# Editing a minibinder against a TlpA family reductase

Our target is a TlpA family protein disulfide reductase from Bacillaceae.

Here is its sequence: MIRRSVLLGMVAVFALITWGFYEYISNENVLNAGEKNQENEESVPAAASSGEIGLEKGDKAPNFTLENLKGEQVSLSDFRGKKVLLNFWATWCPPCKEEMPEMEEFYEKNGAKMEIIAVNLTMFEHDQANVAPFIKEYGLTFPVLLDKEGEQAKVYQAITIPTSYIVDEKGIIQQKIVGPMTYEMMEKIIQN

And here is our starting minibinder, 64 residues long: NDEFEKQRAAYERQLPFMKRELEKWLAEAKGNPEKEAKVLKSQEKYFELYEIYLEQVRKHEAQQ

Here is the predicted structure of the unmutated complex.
């Protein structure tokens, strides 16, 4: 049973978002094309402890292929043999902005020990063209990949940003971190 | 538990910024059907993520 205060907060946010959507629709033709047809998804019971694909510690991180800003295809599996900080972020996110200087400082000194792969939630950027200026402003040198369809946000359940996953050299999830990374946190990760 | 409450609080603090981003998008998309379609697709994906969050909330509350 959801607590009343949590339920009221969720309803208020949902109403604000749907109110903006309704106001938009009511000023245009109705875009109600009926219910979407979707493929049935079967849940597979998760009993994995030996490299099954999933999001828990000990699971094999779901692979993906995304474009970088140059349009080159980059896959998570390209980084086997190296520890990866897999980060989910957006340009409008204040705590994401907070972590970027610390992530860059860490990467300059320690990028050989841990790769940083920063997945931009491009599907939730009002203008994808905002990403390149952001990277330039913050002087970011680690890889930035574009989740243009929002699929990786869904797979990694990156509903709260920033969210990061520590993926080991074999592609196995070691840790999930909700909230901004600090230099000290990243240093401790590479010492383990 | 404590980690769930941290995630919930972070999510709720994020919401005003997400709303402002949506408002910017709607303003820029006004009168442009291609951009309007992109906003709708983005909101559909956002609702998929929101459903995942709601399920996490339900599971947590059921365990209290």
């Amino acid at each position: 049973m959801i607590r009343r205060s949590v339920l009221l907060g969720m309803v208020a946010v949902f109403a604000l978002i749907t109110w903006g959507f309704y106001e938009y629709i009511s000023n245009e033709n109705v875009l109600n094309a009926g219910e979407k047809n979707q493929e049935n998804e079967e849940s597979v019971p998760a009993a994995a402890s030996s490299g099954e694909i999933g999001l828990e510690k000990g699971d094999k991180a779901p692979n993906f292929t995304l474009e970088n800003l140059k349009g080159e295809q980059v896959s998570l599996s390209d980084f086997r043999g190296k520890k990866v900080l897999l980060n989910f972020w957006a340009t409008w996110c204040p705590p994401c902005k907070e972590e970027m200087p610390e992530m860059e400082e860490f990467y300059e000194k320690n990028g050989a020990k841990m790769e940083i792969i920063a997945v931009n939630l491009t599907m939730f950027e009002h203008d994808q063209a905002n990403v390149a200026p952001f990277i330039k402003e913050y002087g970011l040198t680690f890889p930035v990949l574009l989740d243009k369809e929002g699929e990786q946000a869904k797979v990694y359940q990156a509903i709260t940003i920033p969210t990061s996953y520590i993926v080991d050299e074999k592609g196995i999830i070691q840790q999930k971190i909700v909230g901004p990374m600090t230099y000290e946190m990243m240093e401790k990760i590479i010492q383990n | 538990n404590d980690e769930f409450e941290k995630q919930r609080a972070a999510y709720e603090r994020q919401l005003p910024f997400m709303k402002r981003e949506l408002e910017k998008w709607l303003a820029e998309a006004k009168g442009n059907p291609e951009k309007e379609a992109k906003v709708l697709k983005s909101q559909e994906k956002y609702f998929e993520l929101y459903e995942i969050y709601l399920e996490q909330v339900r599971k947590h509350e059921a365990q209290q």

Two binder helices lie across the site. On the target, they meet Trp92 and Pro94, a stretch from Met123 to His126, a helix carrying Glu151 and Lys154, and a loop from Gln157 to Ile161. All structures and binding changes are computed, and none is confirmed by measurement.

Each trial edits the best binder so far, which we call the parent sequence.

## Trial 1

We begin with phenylalanine 47 to asparagine, removing a ring that rests on target Ile17. Predicted binding is reduced. The asparagine only grazes target Val13, and the binder shifts, breaking its Gln14 hydrogen bond to the target's Ile159 backbone. That rearrangement may be the cost.

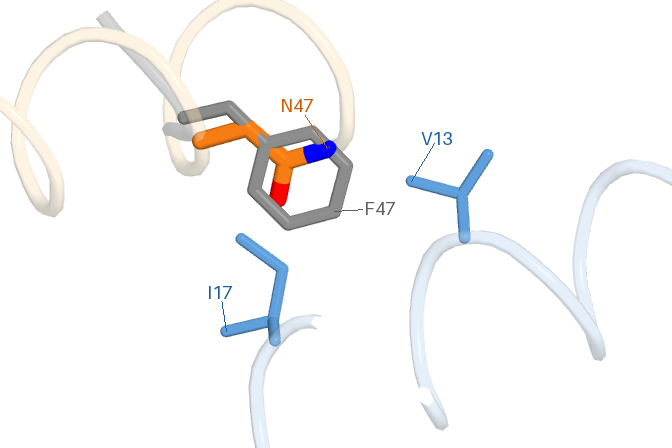
Phenylalanine 47 (old, gray) to asparagine (new, orange), with target Val13 and Ile17 (blue). The close-ups each come from a single predicted structure, whose polar contacts are dashed; some don't hold up in repeat predictions, and the text doesn't count them.

## Trial 2

Next come glutamate 21 to glutamine, serine 42 to asparagine and tyrosine 50 to glutamine. On the target, the glutamate touches Trp92 and hydrogen-bonds to His126, the serine bonds to the Met123 backbone, and the tyrosine brushes Ile159.

The modelled interface deteriorates sharply. Binder Asn42 adds a backbone bond, but Gln21 leaves target His126 and Gln14 again loses its bond to target Ile159. We cannot single out one edit.

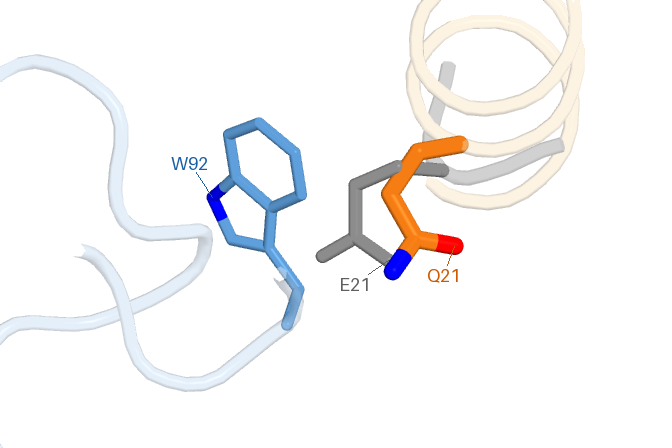
Glutamate 21 to glutamine, beside target Trp92.

## Trial 3

Consider leucine 49 to phenylalanine, amid target Phe124, Ala153, Lys154 and Ile159. Predicted binding is essentially unchanged, so the parent sequence stays. The ring keeps the same neighbours, suggesting room for a larger hydrophobic group.

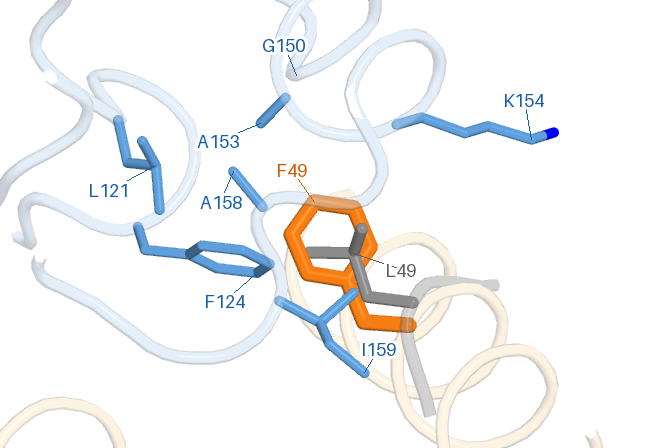
Leucine 49 to phenylalanine, among target Phe124, Ala153, Lys154 and Ile159.

## Trial 4

Glutamate 44 to aspartate shortens a side chain with no lasting target contact. The variant underperforms in silico. Aspartate finds no partner either, and although the binder shifts, the contacts don't explain the loss.

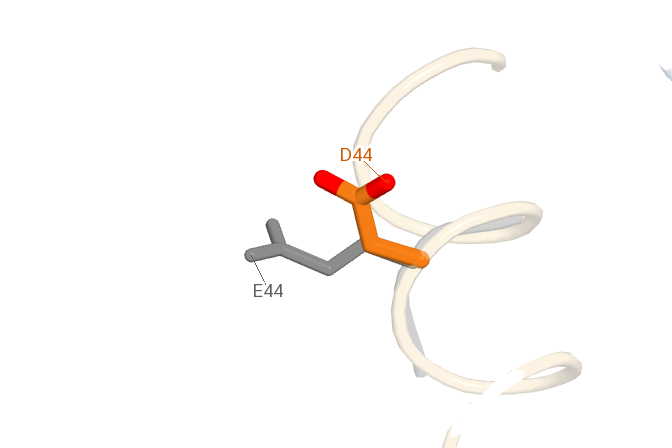
Glutamate 44 to aspartate, with no target residue nearby.

## Trial 5

Now we combine arginine 8 to methionine, phenylalanine 47 to tryptophan and leucine 54 to glutamate. Only the phenylalanine consistently touches the target, at Ile17. The set is predicted to be harmful. None of the replacements holds a contact, and binder Gln14, Phe17 and Glu21 each lose one, which may explain the decline.

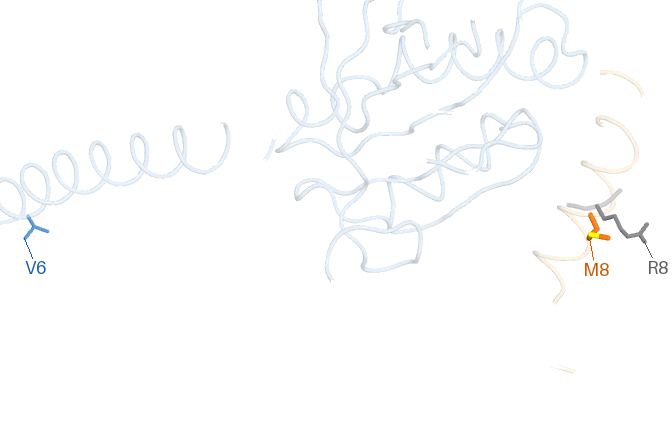
Arginine 8 to methionine, near target Val6.

## Trial 6

Glutamine 7 to leucine replaces a polar group that skims target Ile159, Thr160, Lys176 and Val178. Predicted binding is improved, and we carry the edit forward.

Binder Leu7 and Ala10 now settle against target Thr160, while binder Ile52 reaches target Ile159. Leucine probably suits the threonine's methyl group, and it costs less to withdraw from water than an amide.

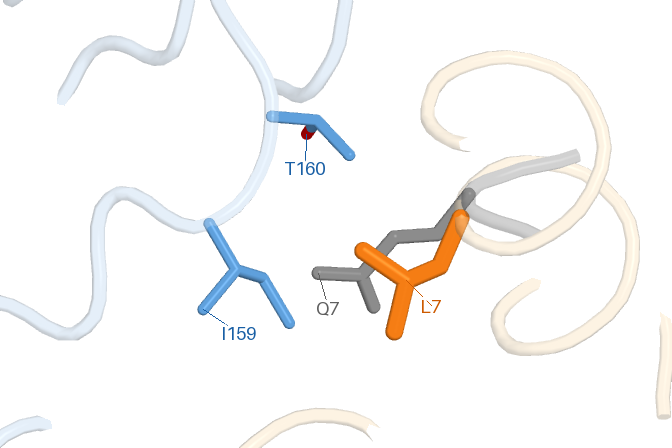
Glutamine 7 to leucine, beside target Ile159 and Thr160.

## Trial 7

Take lysine 6 to asparagine, glutamate 21 to lysine and glutamate 28 to aspartate. The original lysine grazes target Val178, and both glutamates hydrogen-bond to target His126.

The combination is predicted to be harmless, but isn't kept. The His126 bonds disappear, while binder Asn6 and Lys38 bond to the target backbone at Val178 and Met123, respectively. Gains may offset losses.

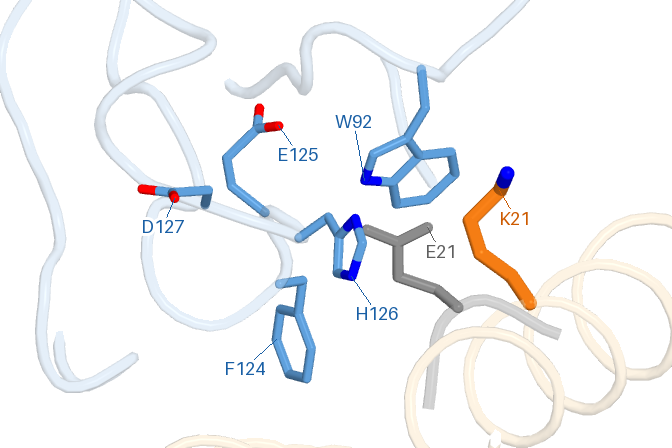
Glutamate 21 to lysine, near target Trp92, Glu125 and His126.

## Trial 8

Here we have tyrosine 46 to glutamate, phenylalanine 47 to arginine and leucine 49 to phenylalanine. On the target, the tyrosine currently touches Phe14 and Phe124, the phenylalanine Ile17, and the leucine Phe124 and Ala153.

This variant outperforms the parent sequence in silico and replaces it. Binder Glu46 stays against target Phe124, Arg47 has no regular partner, and Phe49 adds target Lys154 and Ile159. Fuller packing may help, but the same ring was neutral in trial 3, so credit goes to the combination.

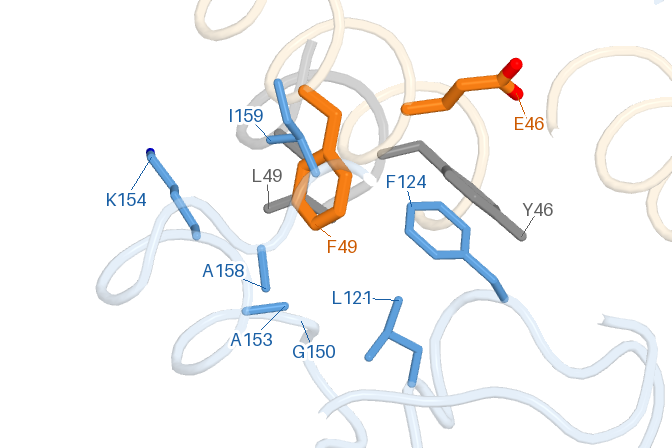
Leucine 49 to phenylalanine and tyrosine 46 to glutamate, with target Phe124, Lys154 and Ile159.

## Trial 9

We try lysine 38 to tyrosine, lysine 41 to arginine and serine 42 to alanine. The first has no stable partner, while the others contact target Met123. Predicted binding is greatly reduced. The binder cannot be placed reliably, leaving no contacts to interpret.

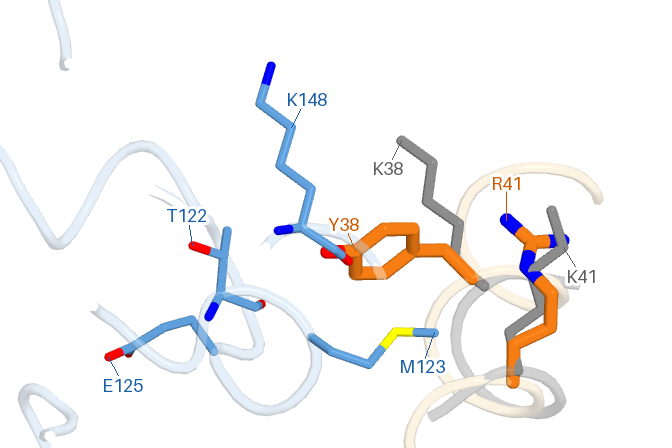
Lysine 38 to tyrosine and lysine 41 to arginine, overlaid on the parent pose near target Met123 and Glu125.

## Trial 10

The edits are arginine 8 to leucine, lysine 45 to isoleucine and glutamate 46 to leucine. On the target, the arginine brushes Glu28, the glutamate touches Phe124, and the lysine lies along Met123, Phe124 and Gly150 while pairing with Glu151.

Together they are predicted to destabilize the complex severely. Binder Leu8, Ile45 and Leu46 all find contacts, but the Glu151 salt bridge vanishes, and binder Leu7 and Tyr11 lose target Thr160 and Ile159. Those losses plausibly outweigh the new packing.

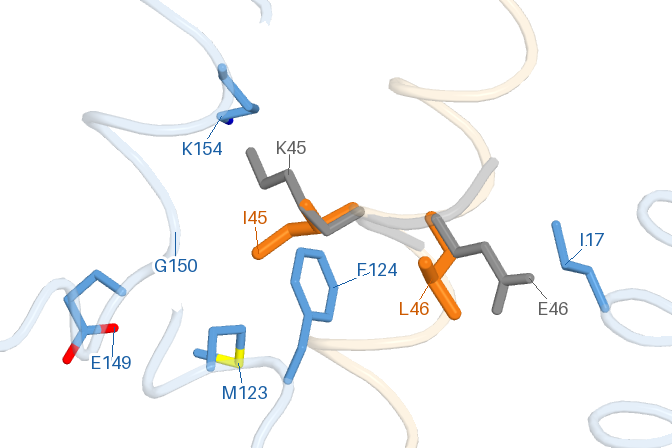
Lysine 45 to isoleucine and glutamate 46 to leucine, near target Met123, Phe124 and Lys154.

## Trial 11

Now take leucine 15 to glycine, glutamine 43 to tyrosine and glutamate 46 to phenylalanine. The leucine meets target Phe21, the glutamate meets target Phe124, and the glutamine is free.

The variant underperforms badly in silico. Binder Tyr43 gains target Leu16 and Ile17, and Phe46 retains its neighbour, but Gly15 loses contact. Glycine may also loosen the helix, though its effect isn't isolated.

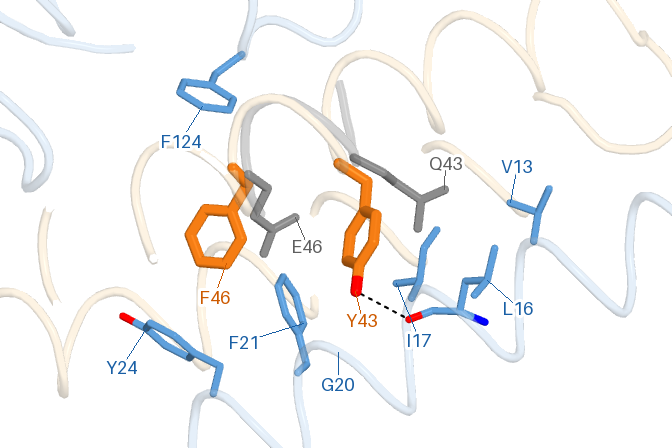
Glutamine 43 to tyrosine and glutamate 46 to phenylalanine, with target Leu16, Ile17 and Phe124.

## Trial 12

Glutamine 14 to glutamate comes with lysine 19 to glutamate and glutamine 64 to glutamate. Only Gln14 engages the target, touching Thr160 and bonding to the Ile159 and Ile161 backbone.

Predicted binding is sharply reduced, and no trustworthy arrangement emerges. Glutamate lacks glutamine's hydrogen-bond donor, which may matter here, as may the added negative charge.

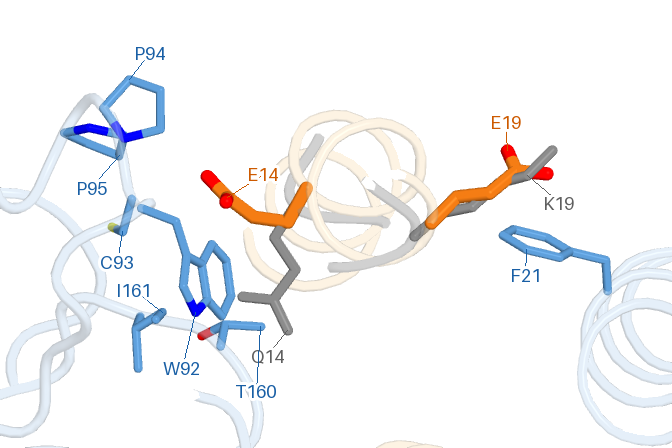
Glutamine 14 to glutamate and lysine 19 to glutamate, overlaid on the parent pose with target Phe21, Thr160 and Ile161.

## Trial 13

What about serine 42 to arginine, where serine bonds to the target's Met123 backbone? The edit is predicted to be harmless, and the parent sequence stays. Arginine leans on target Phe124 while binder Trp25 loses that contact, perhaps an even exchange.

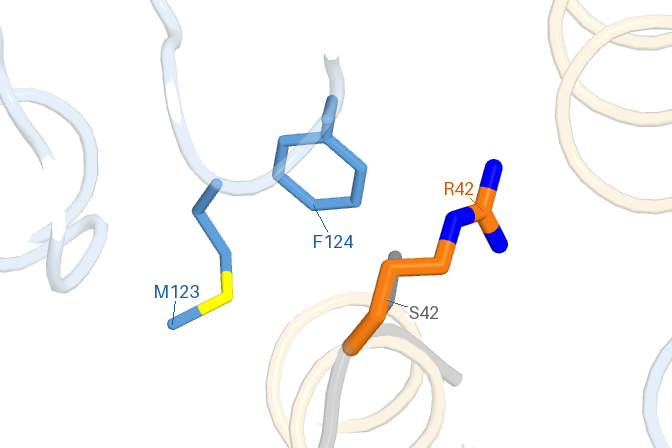
Serine 42 to arginine, beside target Met123 and Phe124.

## Trial 14

We combine glutamate 28 to aspartate, glutamine 43 to arginine and phenylalanine 49 to tyrosine. The glutamate bonds to target His126, the glutamine is free, and the ring sits between target Phe124 and Ile159.

Predicted binding is about unchanged, and nothing is kept. Binder Tyr49 adds bonds to the target's Gly150 and Lys154 backbone, possibly balancing the lost His126 bond.

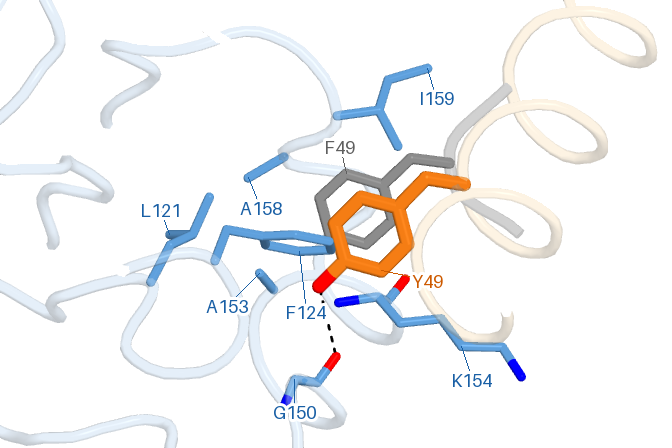
Phenylalanine 49 to tyrosine, among target Phe124, Gly150 and Lys154.

## Trial 15

Next are lysine 6 to phenylalanine, leucine 54 to lysine and glutamine 64 to glutamate. Only Lys6 reaches the target, lightly, at Val178. The modelled interface deteriorates markedly. The new ring rests on that valine, but losses elsewhere, including binder Lys45's salt bridge to target Glu151, may count for more.

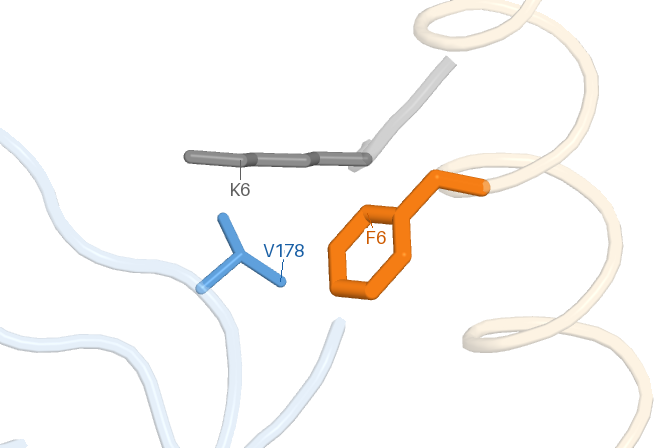
Lysine 6 to phenylalanine, beside target Val178.

## Trial 16

Lysine 24 to tyrosine alters a side chain lying against target His126. This single edit is predicted to be very harmful. With no dependable placement for the binder, we can only guess that a rigid ring fits poorly here.

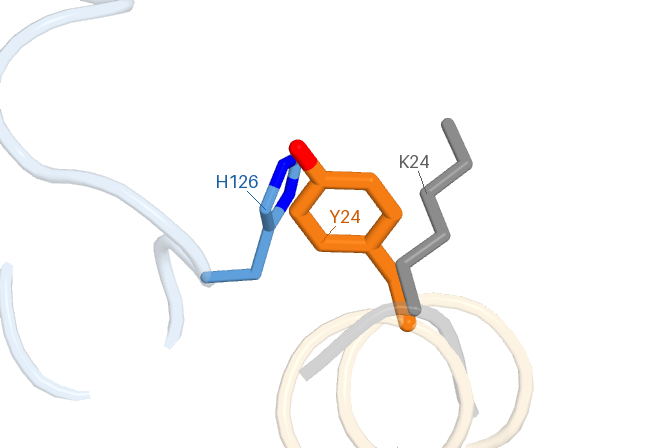
Lysine 24 to tyrosine, overlaid on the parent pose beside target His126.

## Trial 17

Consider phenylalanine 17 to tyrosine, tryptophan 25 to arginine and phenylalanine 49 to tyrosine. On the target, these rings respectively cover Trp92 and Pro94, Met123 through His126, and the patch between Phe124 and Ile159.

The variant performs comparably in silico and isn't adopted. Both tyrosines preserve the packing, and new bonds to the target backbone, from Arg25 to Phe124 and Tyr49 to Gly150, may compensate for the missing tryptophan.

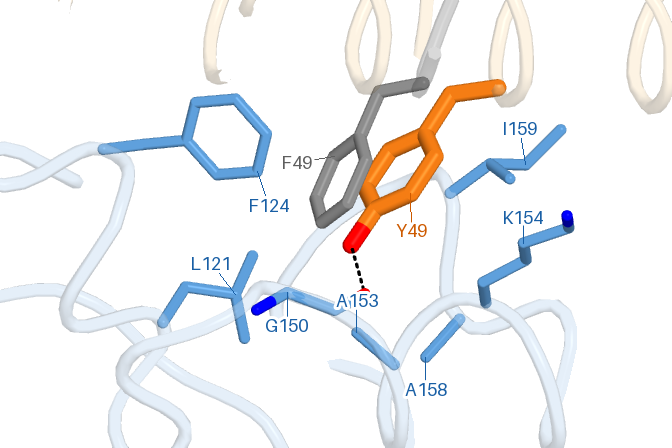
Phenylalanine 49 to tyrosine, with target Phe124, Gly150 and Ile159.

## Trial 18

Serine 42 to alanine, now alone, removes the hydroxyl that bonds to the target's Met123 backbone. Predicted binding is roughly unchanged, and serine stays. The binder adopts a different pose, with alanine against target Phe124. The bond seems dispensable, so this edit alone is unlikely to explain trial 9.

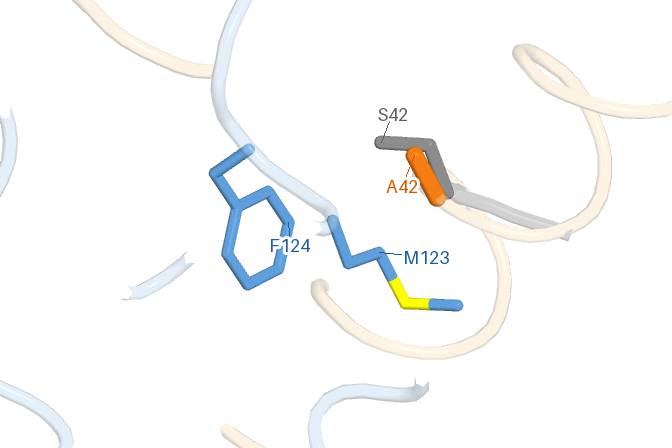
Serine 42 to alanine, near target Met123 and Phe124.

## What this target wants

Our best design comes from trial 8 and carries glutamine 7 to leucine, tyrosine 46 to glutamate, phenylalanine 47 to arginine and leucine 49 to phenylalanine. It far outperforms the start in silico, with a confidently modelled interface.

Here is its sequence: NDEFEKLRAAYERQLPFMKRELEKWLAEAKGNPEKEAKVLKSQEKEREFYEIYLEQVRKHEAQQ

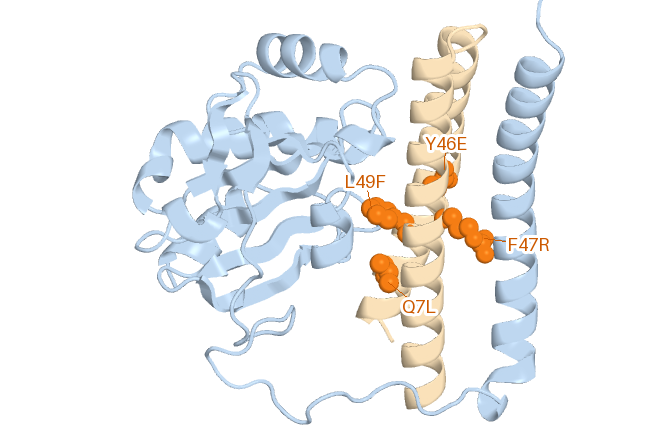
The final complex, with the target pale blue, the binder pale orange and the changed side chains as orange spheres.

On the binder's first helix, the predictions favor leucine at 7 against target Thr160, and keeping Gln14's amide beside that loop's backbone. An aromatic residue at 17 covers target Trp92 and Pro94, while flexible Lys24 lies against target His126.

On the second helix, they favor keeping Lys45, which combines packing with a salt bridge to target Glu151. Position 49 suits a bulky hydrophobic or aromatic side chain between target Phe124 and Ile159, whereas position 42 accepts serine, alanine or arginine.

The predictions argue against tyrosine at 24, aspartate at 44 and asparagine at 47. Glutamate at 14, glycine at 15 and isoleucine at 45 are also suspect, though each appears only alongside other edits.